# Fitting a nanobody to the helix and strand of a DUF4312 protein

A glutamine stood on a helix of the target, a polar amide in the company of leucine, isoleucine and methionine, with a β-strand running nearby. The target was a DUF4312 family protein from Bacillaceae, and the binder was a nanobody.

Target sequence: MNKKITDYIYVHGKGSSKKKAVSQALAKIQSEVMRKYHDHMIIRVEPLDVEISNSEEEKYIEKFLFFFFKREKINVSVELKITVSLFLLELCRENRGGWNV

Starting nanobody: QVQLQESGGGLVQPGGSLRLSCAASGLFAAAYLMGWFRQAPGKEREFVAMIPPSGGGTDYADSVKGRFTISRDNGKNTVYLQMDSLKPEDTAVYYCAAASFFLRPLREPSDYDSWGQGTQVTVSS

The two are predicted to dock like this:
Amino acid sequence: MNKKITDYIYVHGKGSSKKKAVSQALAKIQSEVMRKYHDHMIIRVEPLDVEISNSEEEKYIEKFLFFFFKREKINVSVELKITVSLFLLELCRENRGGWNV
Amino acid sequence: QVQLQESGGGLVQPGGSLRLSCAASGLFAAAYLMGWFRQAPGKEREFVAMIPPSGGGTDYADSVKGRFTISRDNGKNTVYLQMDSLKPEDTAVYYCAAASFFLRPLREPSDYDSWGQGTQVTVSS
Repeated sequence: MNKKITDYIYVHGKGSSKKKAVSQALAKIQSEVMRKYHDHMIIRVEPLDVEISNSEEEKYIEKFLFFFFKREKINVSVELKITVSLFLLELCRENRGGWNV
Repeated sequence: QVQLQESGGGLVQPGGSLRLSCAASGLFAAAYLMGWFRQAPGKEREFVAMIPPSGGGTDYADSVKGRFTISRDNGKNTVYLQMDSLKPEDTAVYYCAAASFFLRPLREPSDYDSWGQGTQVTVSS
């Protein structure tokens, strides 16, 4: 039986900028949906909306040539809350007990 | 929704190389599966290559395996097609395409939701 549902998934990303961290996180939408809905056949995944639910920056100093040169680097980590519309087919429903389900 | 713009086409001699680029725009561009198709004059649009959002699990048409390489840079929302050892039969308009993920092979044009305008590749002596 085909279902259309709306759900929220969370994906994480890291990068040298917020844009890169967000892009890396967005690339994980399909794999996260597949993980969460492993007992379904996923017909279609449609991302509808995104919110940054957490964002962290860490600045650090990169040194080379025995401390002769320094430069500042940034690590950005983000968590995104993705609103998705899913078109699913349930694969299996066994041993659900007696008739009164 | 994603919008696609190809570039990098041109004239090249047999045995030469070209690198096509496909710039993707839109909020969820990094979430889409991307593919390359080509259409020679008088022929139907045919599958060339595809790459999932993760960058792994690529697929190629038999006619281009070992010569073409698809890759993506999700930081730039760009997909590339490196074309090496080009032959006259590679002459075509090359199209970039994007799809939501499906649990089936994505080798047919009807599997893709969005298309670019195409870039001409000509291989002639």

All structures and changes in binding were computed, not measured. Each trial mutated the working design, meaning the best one so far. Numbering is sequential along each chain and follows no antibody scheme.

## Trial 1: Phe28→Asp + Phe101→Leu

Against the starting design, Phe28→Asp + Phe101→Leu was predicted to bind more weakly. The mutations removed aromatic rings from two binding loops, CDR1 and CDR3, and added a negative charge. Neither design could be placed reliably on the target, so contacts could not explain the loss. The starting sequence remained the working design.

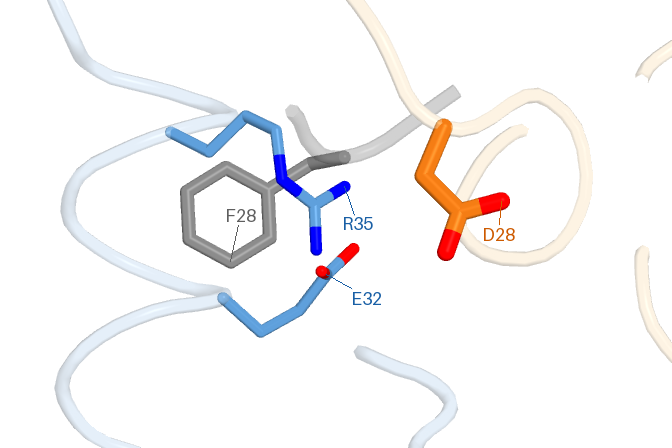
Phe28→Asp near target Glu32 and Arg35, with the old binder laid onto the new pose, the old side chain gray, the new one orange and target residues blue. Throughout, dashed lines are the polar contacts of just the one model drawn; the text goes by what most predictions agree on, which may be fewer bonds.

## Trial 2: Ser100→Ala + Glu108→Arg

Ser100→Ala + Glu108→Arg came next, and predicted affinity improved. A credible binding arrangement emerged, in which CDR3 Ala100 made a main-chain hydrogen bond with target Val45 and rested against target Glu46. Arg108, also in CDR3, had no lasting partner, although it reversed a charge. The two contributions could not be separated, and both mutations were carried forward.

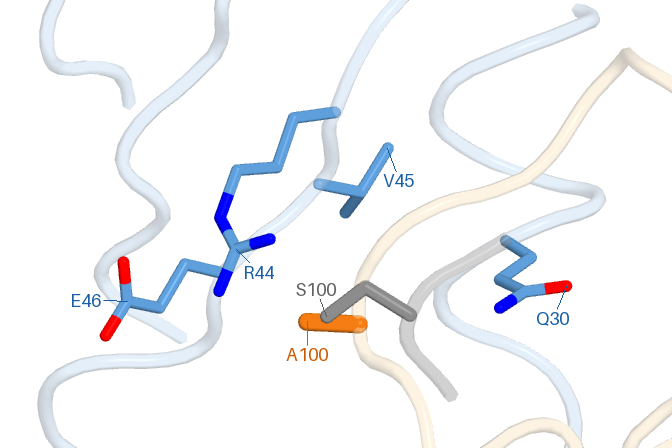
Ser100→Ala with target Gln30, Arg44, Val45 and Glu46.

## Trial 3: Ala31→Gln

With Ala31→Gln, predicted binding weakened sharply. This CDR1 alanine had only grazed target Leu26, Ile29, Gln30 and Pro47, and the variant had no dependable placement. Light contact with several neighbors can mean a confined space, and here there was probably no room for glutamine. Alanine was kept.

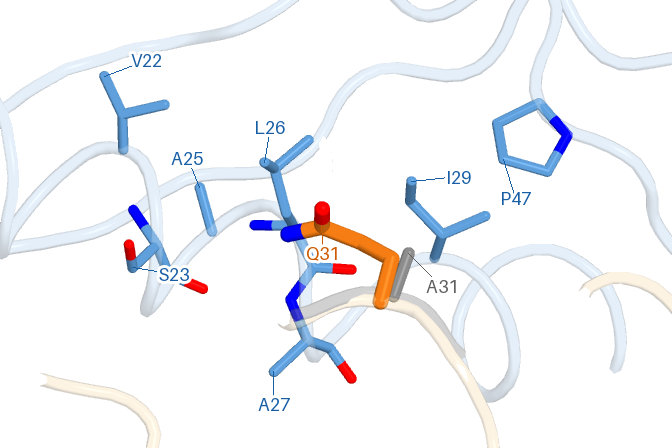
Ala31→Gln, with the variant laid onto the earlier design's pose, near target Leu26, Ala27, Ile29 and Pro47.

## Trial 4: Phe101→Leu

In the modelled complex, the Phe101→Leu variant bound about as favorably as the working design. Leucine lay against target Ile43 just as phenylalanine had, suggesting that this hydrophobic contact needed no ring. Framework Asn74 also gained a backbone hydrogen bond to target Ser23, without evident benefit. The mutation was not kept. It cast suspicion on Phe28→Asp in trial 1, though the surrounding sequence had since changed.

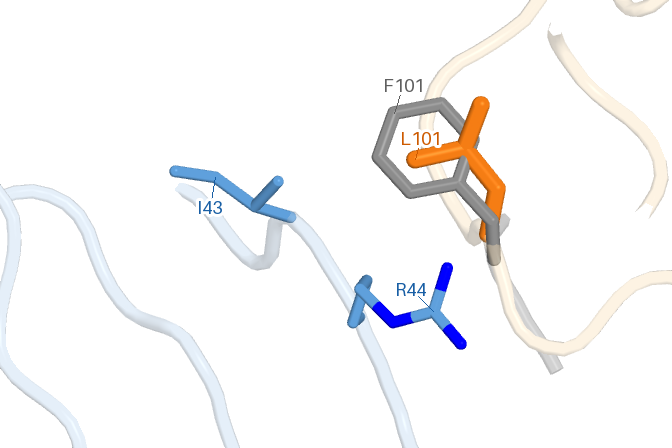
Phe101→Leu beside target Ile43 and Arg44.

## Trial 5: Pro53→Phe

With Pro53→Phe, the computed affinity for the target fell. Pro53 in CDR2 had nestled against Ala27 and Gln30 of the target helix, whereas the variant's position was uncertain. Proline is compact and restricts its own backbone, so phenylalanine may have crowded the helix, loosened the loop, or both. Proline stayed.

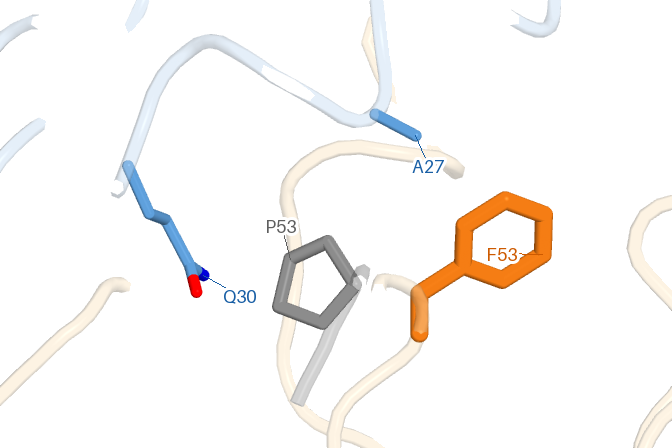
Pro53→Phe with target Ala27 and Gln30.

## Trial 6: Phe28→Tyr + Ala30→Gln

When Phe28→Tyr + Ala30→Gln was introduced, the predicted complex was much weaker. In CDR1, Phe28 had covered target Leu26 and the strand from Pro47 to Val50, while Ala30 had met target Ser23. No reliable arrangement was found for the variant. Either the added hydroxyl or the longer amide could have been hard to accommodate, and the pair was discarded.

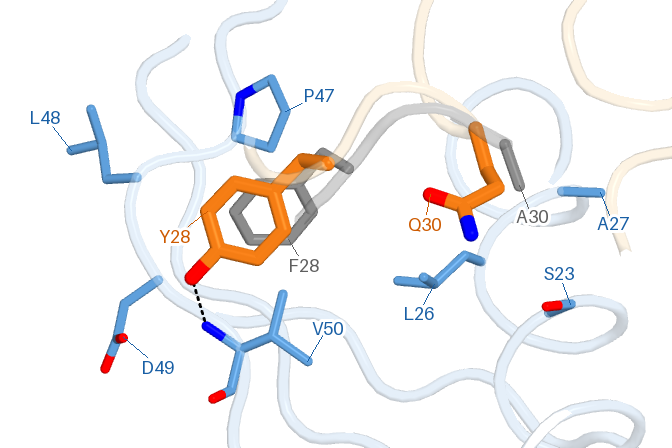
Phe28→Tyr + Ala30→Gln among target Ser23, Leu26, Ala27 and Pro47 through Val50.

## Trial 7: Ala31→Leu

Compared with the working design, Ala31→Leu was far weaker in predicted binding. Alanine's glancing contacts with target Leu26, Ile29, Gln30 and Pro47 again gave way to an ill-defined complex. Because a hydrophobic replacement fared badly, as the polar one had, size was the likelier obstacle. Alanine remained.

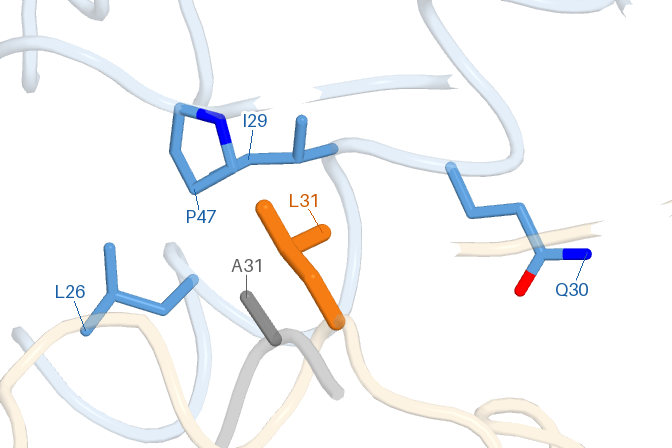
Ala31→Leu with target Leu26, Ile29, Gln30 and Pro47.

## Trial 8: Arg104→Phe

Arg104→Phe was tried, and predicted affinity was maintained. Neither side chain at this CDR3 position engaged the target consistently. Exchanging a positive charge for an aromatic ring is chemically drastic, but it apparently mattered little without a partner. The working design was unchanged.

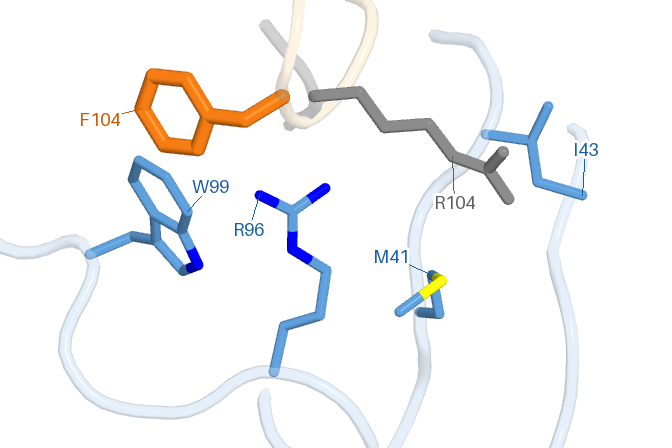
Arg104→Phe with target Met41, Ile43, Arg96 and Trp99.

## Trial 9: Leu33→Thr

With Leu33→Thr, predicted binding improved. The CDR1 leucine had merely brushed target Gln30, whereas threonine formed a hydrogen bond with it. A small hydroxyl-bearing residue plausibly suited the glutamine better than a hydrocarbon did.

Elsewhere, binder Asn74 gained its backbone hydrogen bond to target Ser23, and binder Ala100 lost its packing against target Glu46. The Asn74 bond had brought no net gain in trial 4, making the bond to Gln30 the more persuasive explanation. Thr33 entered the working design.

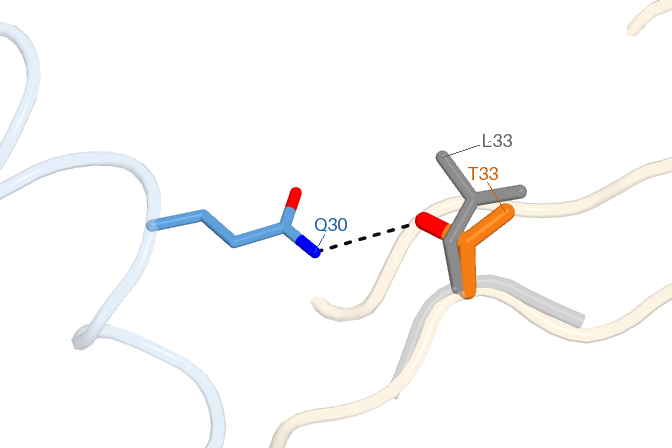
Leu33→Thr beside target Gln30.

## Trial 10: Ala30→Ile

In the modelled complex, the Ala30→Ile variant bound far less favorably than the working design. Isoleucine preserved alanine's contact with target Ser23 and reached target Leu26 as well, but the bond from binder Asn74 to Ser23 disappeared. The branched side chain may have wedged the nanobody away from its preferred seat, so that touching more residues gave a poorer fit. Alanine was retained.

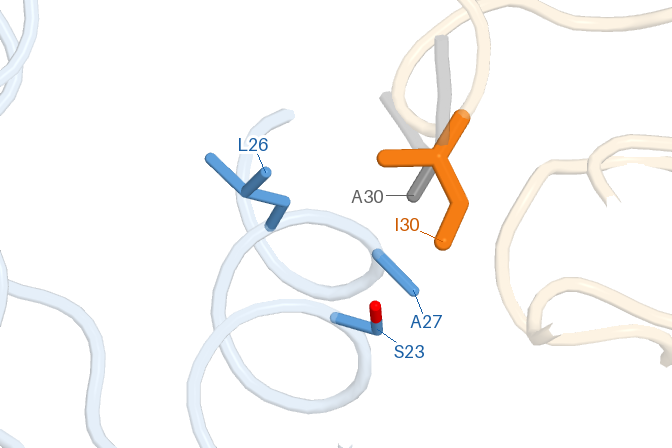
Ala30→Ile with target Ser23, Leu26 and Ala27.

## Trial 11: Leu27→Val + Pro53→Leu

With Leu27→Val + Pro53→Leu, expected affinity fell steeply. CDR1 Leu27 had leaned on target Val50, and Pro53 on target Ala27 and Gln30, but the variant could not be positioned with confidence. Valine might have been too short, or leucine a poor substitute for the proline ring. Neither mutation could be blamed alone, and neither was kept.

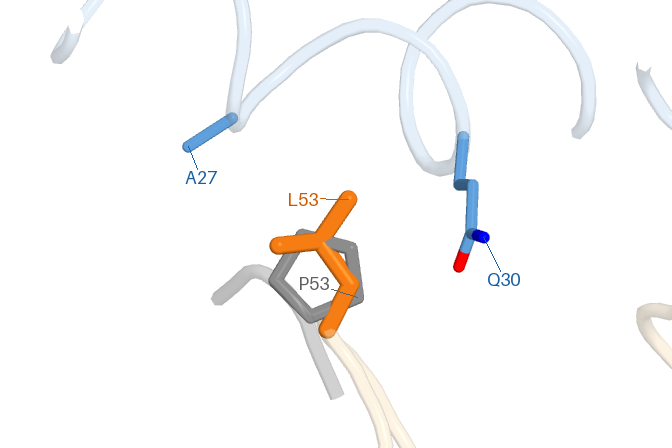
Pro53→Leu with target Ala27 and Gln30.

## Trial 12: Phe102→Arg

When Phe102→Arg was introduced, the computed complex was much weaker. CDR3 Phe102 had packed against target Gln30, Met34 and Ile42 while bonding, backbone to backbone, with target Ile43. Arginine lost these contacts and brought its positive charge close to target Arg44.

Binder Phe101 took over the three packing partners, but the main-chain bond between binder Ala100 and target Val45 was lost. Charge repulsion and a loop slipping along the strand offered a reasonable explanation. The mutation was dropped.

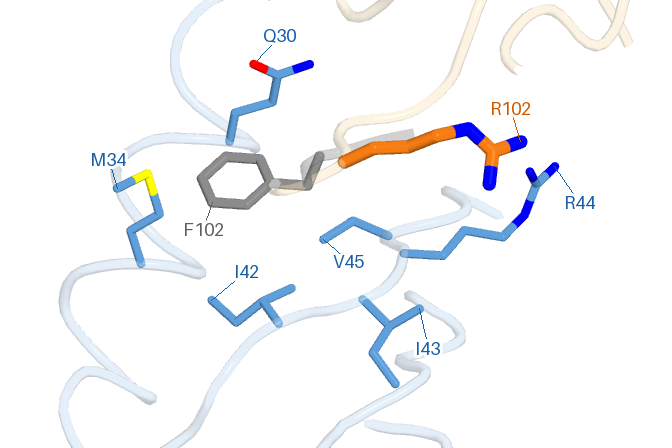
Phe102→Arg among target Gln30, Met34 and Ile42 through Val45.

## Trial 13: Pro53→Gln

Relative to the working design, Pro53→Gln was predicted to bind far more weakly. Proline's fit against target Ala27 and Gln30 was replaced by no trustworthy arrangement. Although glutamine could in principle bond to the target's amide, that option apparently did not make up for losing a compact, rigid residue. Proline was retained.

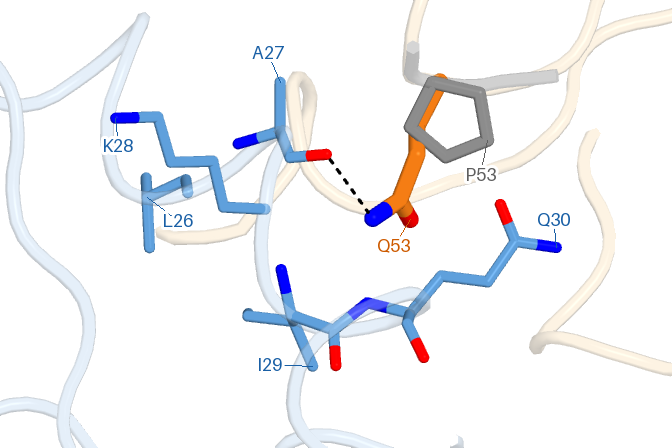
Pro53→Gln beside target Leu26 through Gln30.

## Trial 14: Phe102→Val

Phe102→Val followed, and predicted affinity improved greatly. Valine kept the packing against target Gln30, Met34 and Ile42 and the main-chain bond to Ile43, and it added packing against target Ile43 and Val45.

The smaller residue thus reached more partners. Valine is β-branched and favors an extended backbone, so it may have let CDR3 settle closer to the target strand while supplying the hydrophobic surface that arginine had failed to provide. Val102 joined the working design.

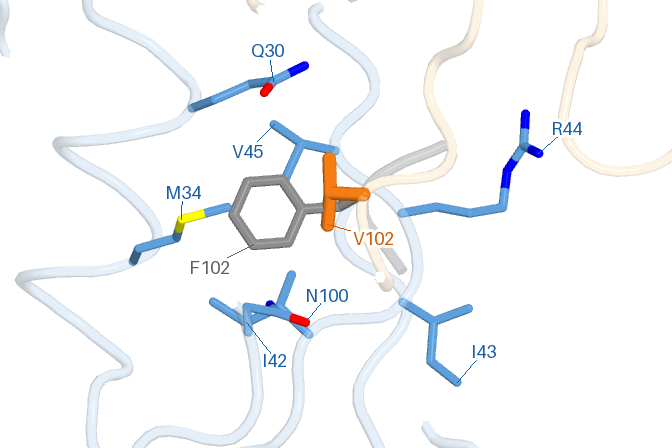
Phe102→Val among target Gln30, Met34 and Ile42 through Val45.

## Trial 15: Pro53→Tyr

With Pro53→Tyr, modelled binding weakened severely. Proline had still rested on target Ala27 and Gln30, and once again its replacement left the complex poorly defined. Even with Val102 in place, a large aromatic residue seemed unable to stand in for the small ring against the helix. The working design kept proline.

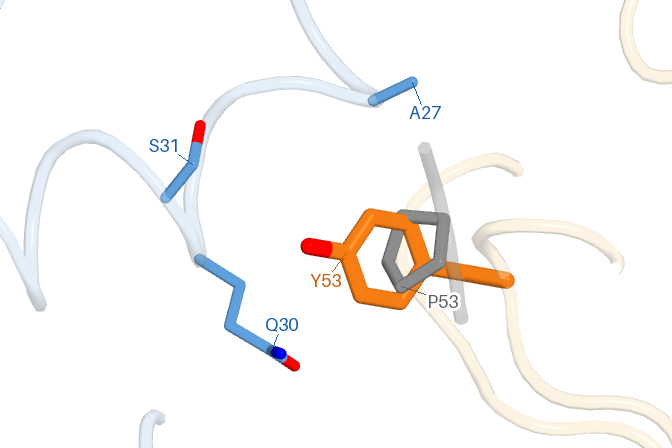
Pro53→Tyr with target Ala27, Gln30 and Ser31.

## Trial 16: Arg104→Gly

In the computed complex, the Arg104→Gly variant bound about as favorably as the working design. Glycine, like arginine, made no persistent contact with the target. Removing the side chain and allowing the backbone more freedom had no clear net effect, and the mutation was not adopted.

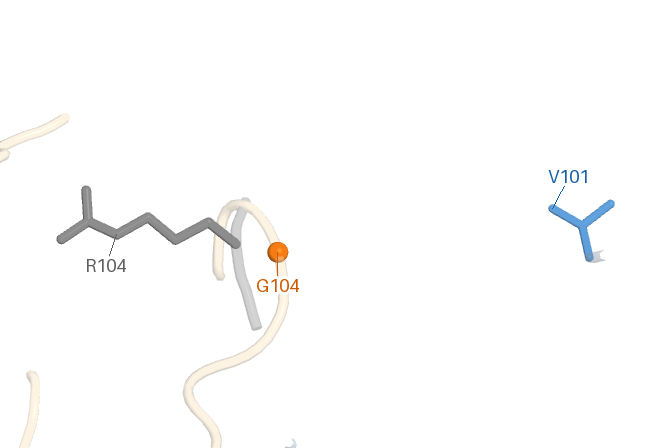
Arg104→Gly with target Val101.

## Trial 17: Arg104→Leu

With Arg104→Leu, predicted affinity stayed roughly where it was. Leucine found no stable partner on the target, just as arginine had found none. A hydrophobic group generally helps when binding buries it, and this position seemed to offer no such burial. Arginine stayed.

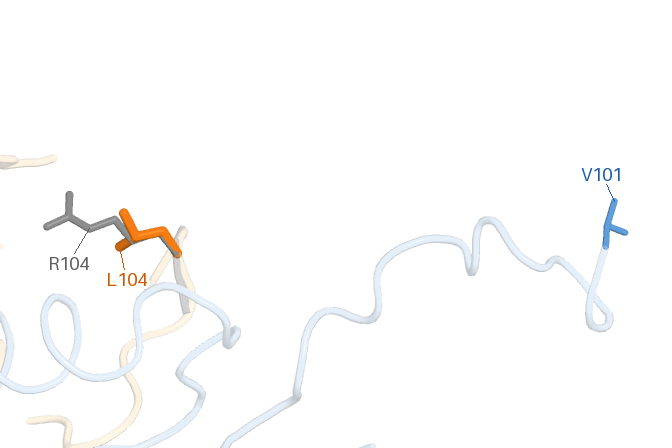
Arg104→Leu with target Val101.

## Trial 18: Arg104→Met

When Arg104→Met was introduced, the predicted strength of the complex was essentially no different. Flexible methionine also lacked a regular contact with the target. Binder Asp113 came close to the similarly negative target Glu46, but no overall penalty was apparent. The mutation was not carried forward.

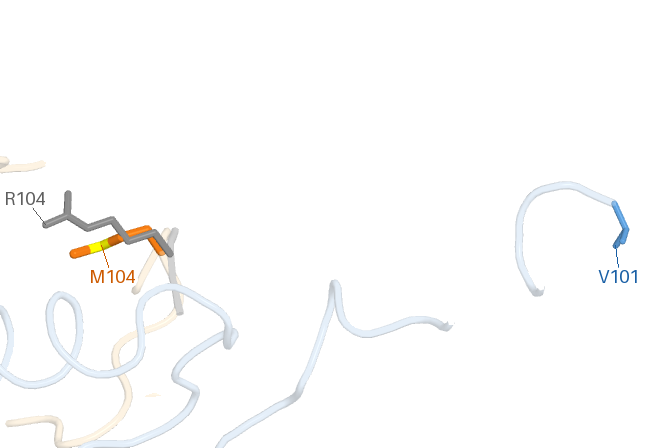
Arg104→Met with target Val101.

## The final design

The best design came from trial 14 and carried Leu33→Thr + Ser100→Ala + Phe102→Val + Glu108→Arg. It was predicted to bind far better than the starting nanobody, and its interface was modelled with confidence.

Final sequence: QVQLQESGGGLVQPGGSLRLSCAASGLFAAAYTMGWFRQAPGKEREFVAMIPPSGGGTDYADSVKGRFTISRDNGKNTVYLQMDSLKPEDTAVYYCAAAAFVLRPLRRPSDYDSWGQGTQVTVSS

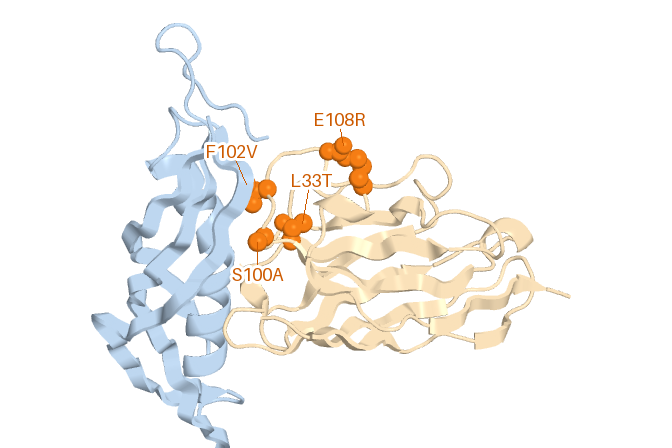
The whole final complex, with the target pale blue, the binder pale orange and the side chains that differ from the start as orange spheres.

## What this target wants from a binder

Along the target strand, the predictions favored backbone pairing supported by hydrophobic side chains. Binder Ala100 and Val102 made main-chain bonds with target Val45 and Ile43, respectively. Position 102 did best with compact valine, less well with phenylalanine, and worst with arginine, which approached target Arg44. That target charge instead formed a salt bridge with binder Asp113. Binder position 101 accepted phenylalanine or leucine against target Ile43, and binder Leu103 lay on target Met41.

At the target helix, the predictions favored small residues and hydrogen-bond partners. Target Gln30 bonded to binder Thr33 and made a backbone hydrogen bond with binder Ala31, while framework Asn74 reached target Ser23. Proline at binder position 53 outperformed every replacement tried.

CDR1 completed the interface. Its Leu27 met target Val50, its Phe28 spanned target Leu26 and Pro47 through Val50, and its Tyr32 bonded to target Glu46 while resting on Pro47. None of these three was mutated alone, so the case for keeping them rested mainly on their contacts.

The predictions argued against added bulk at binder positions 30 and 31, loss of proline at 53 and positive charge at 102. Position 104 tolerated every residue tried and rewarded none.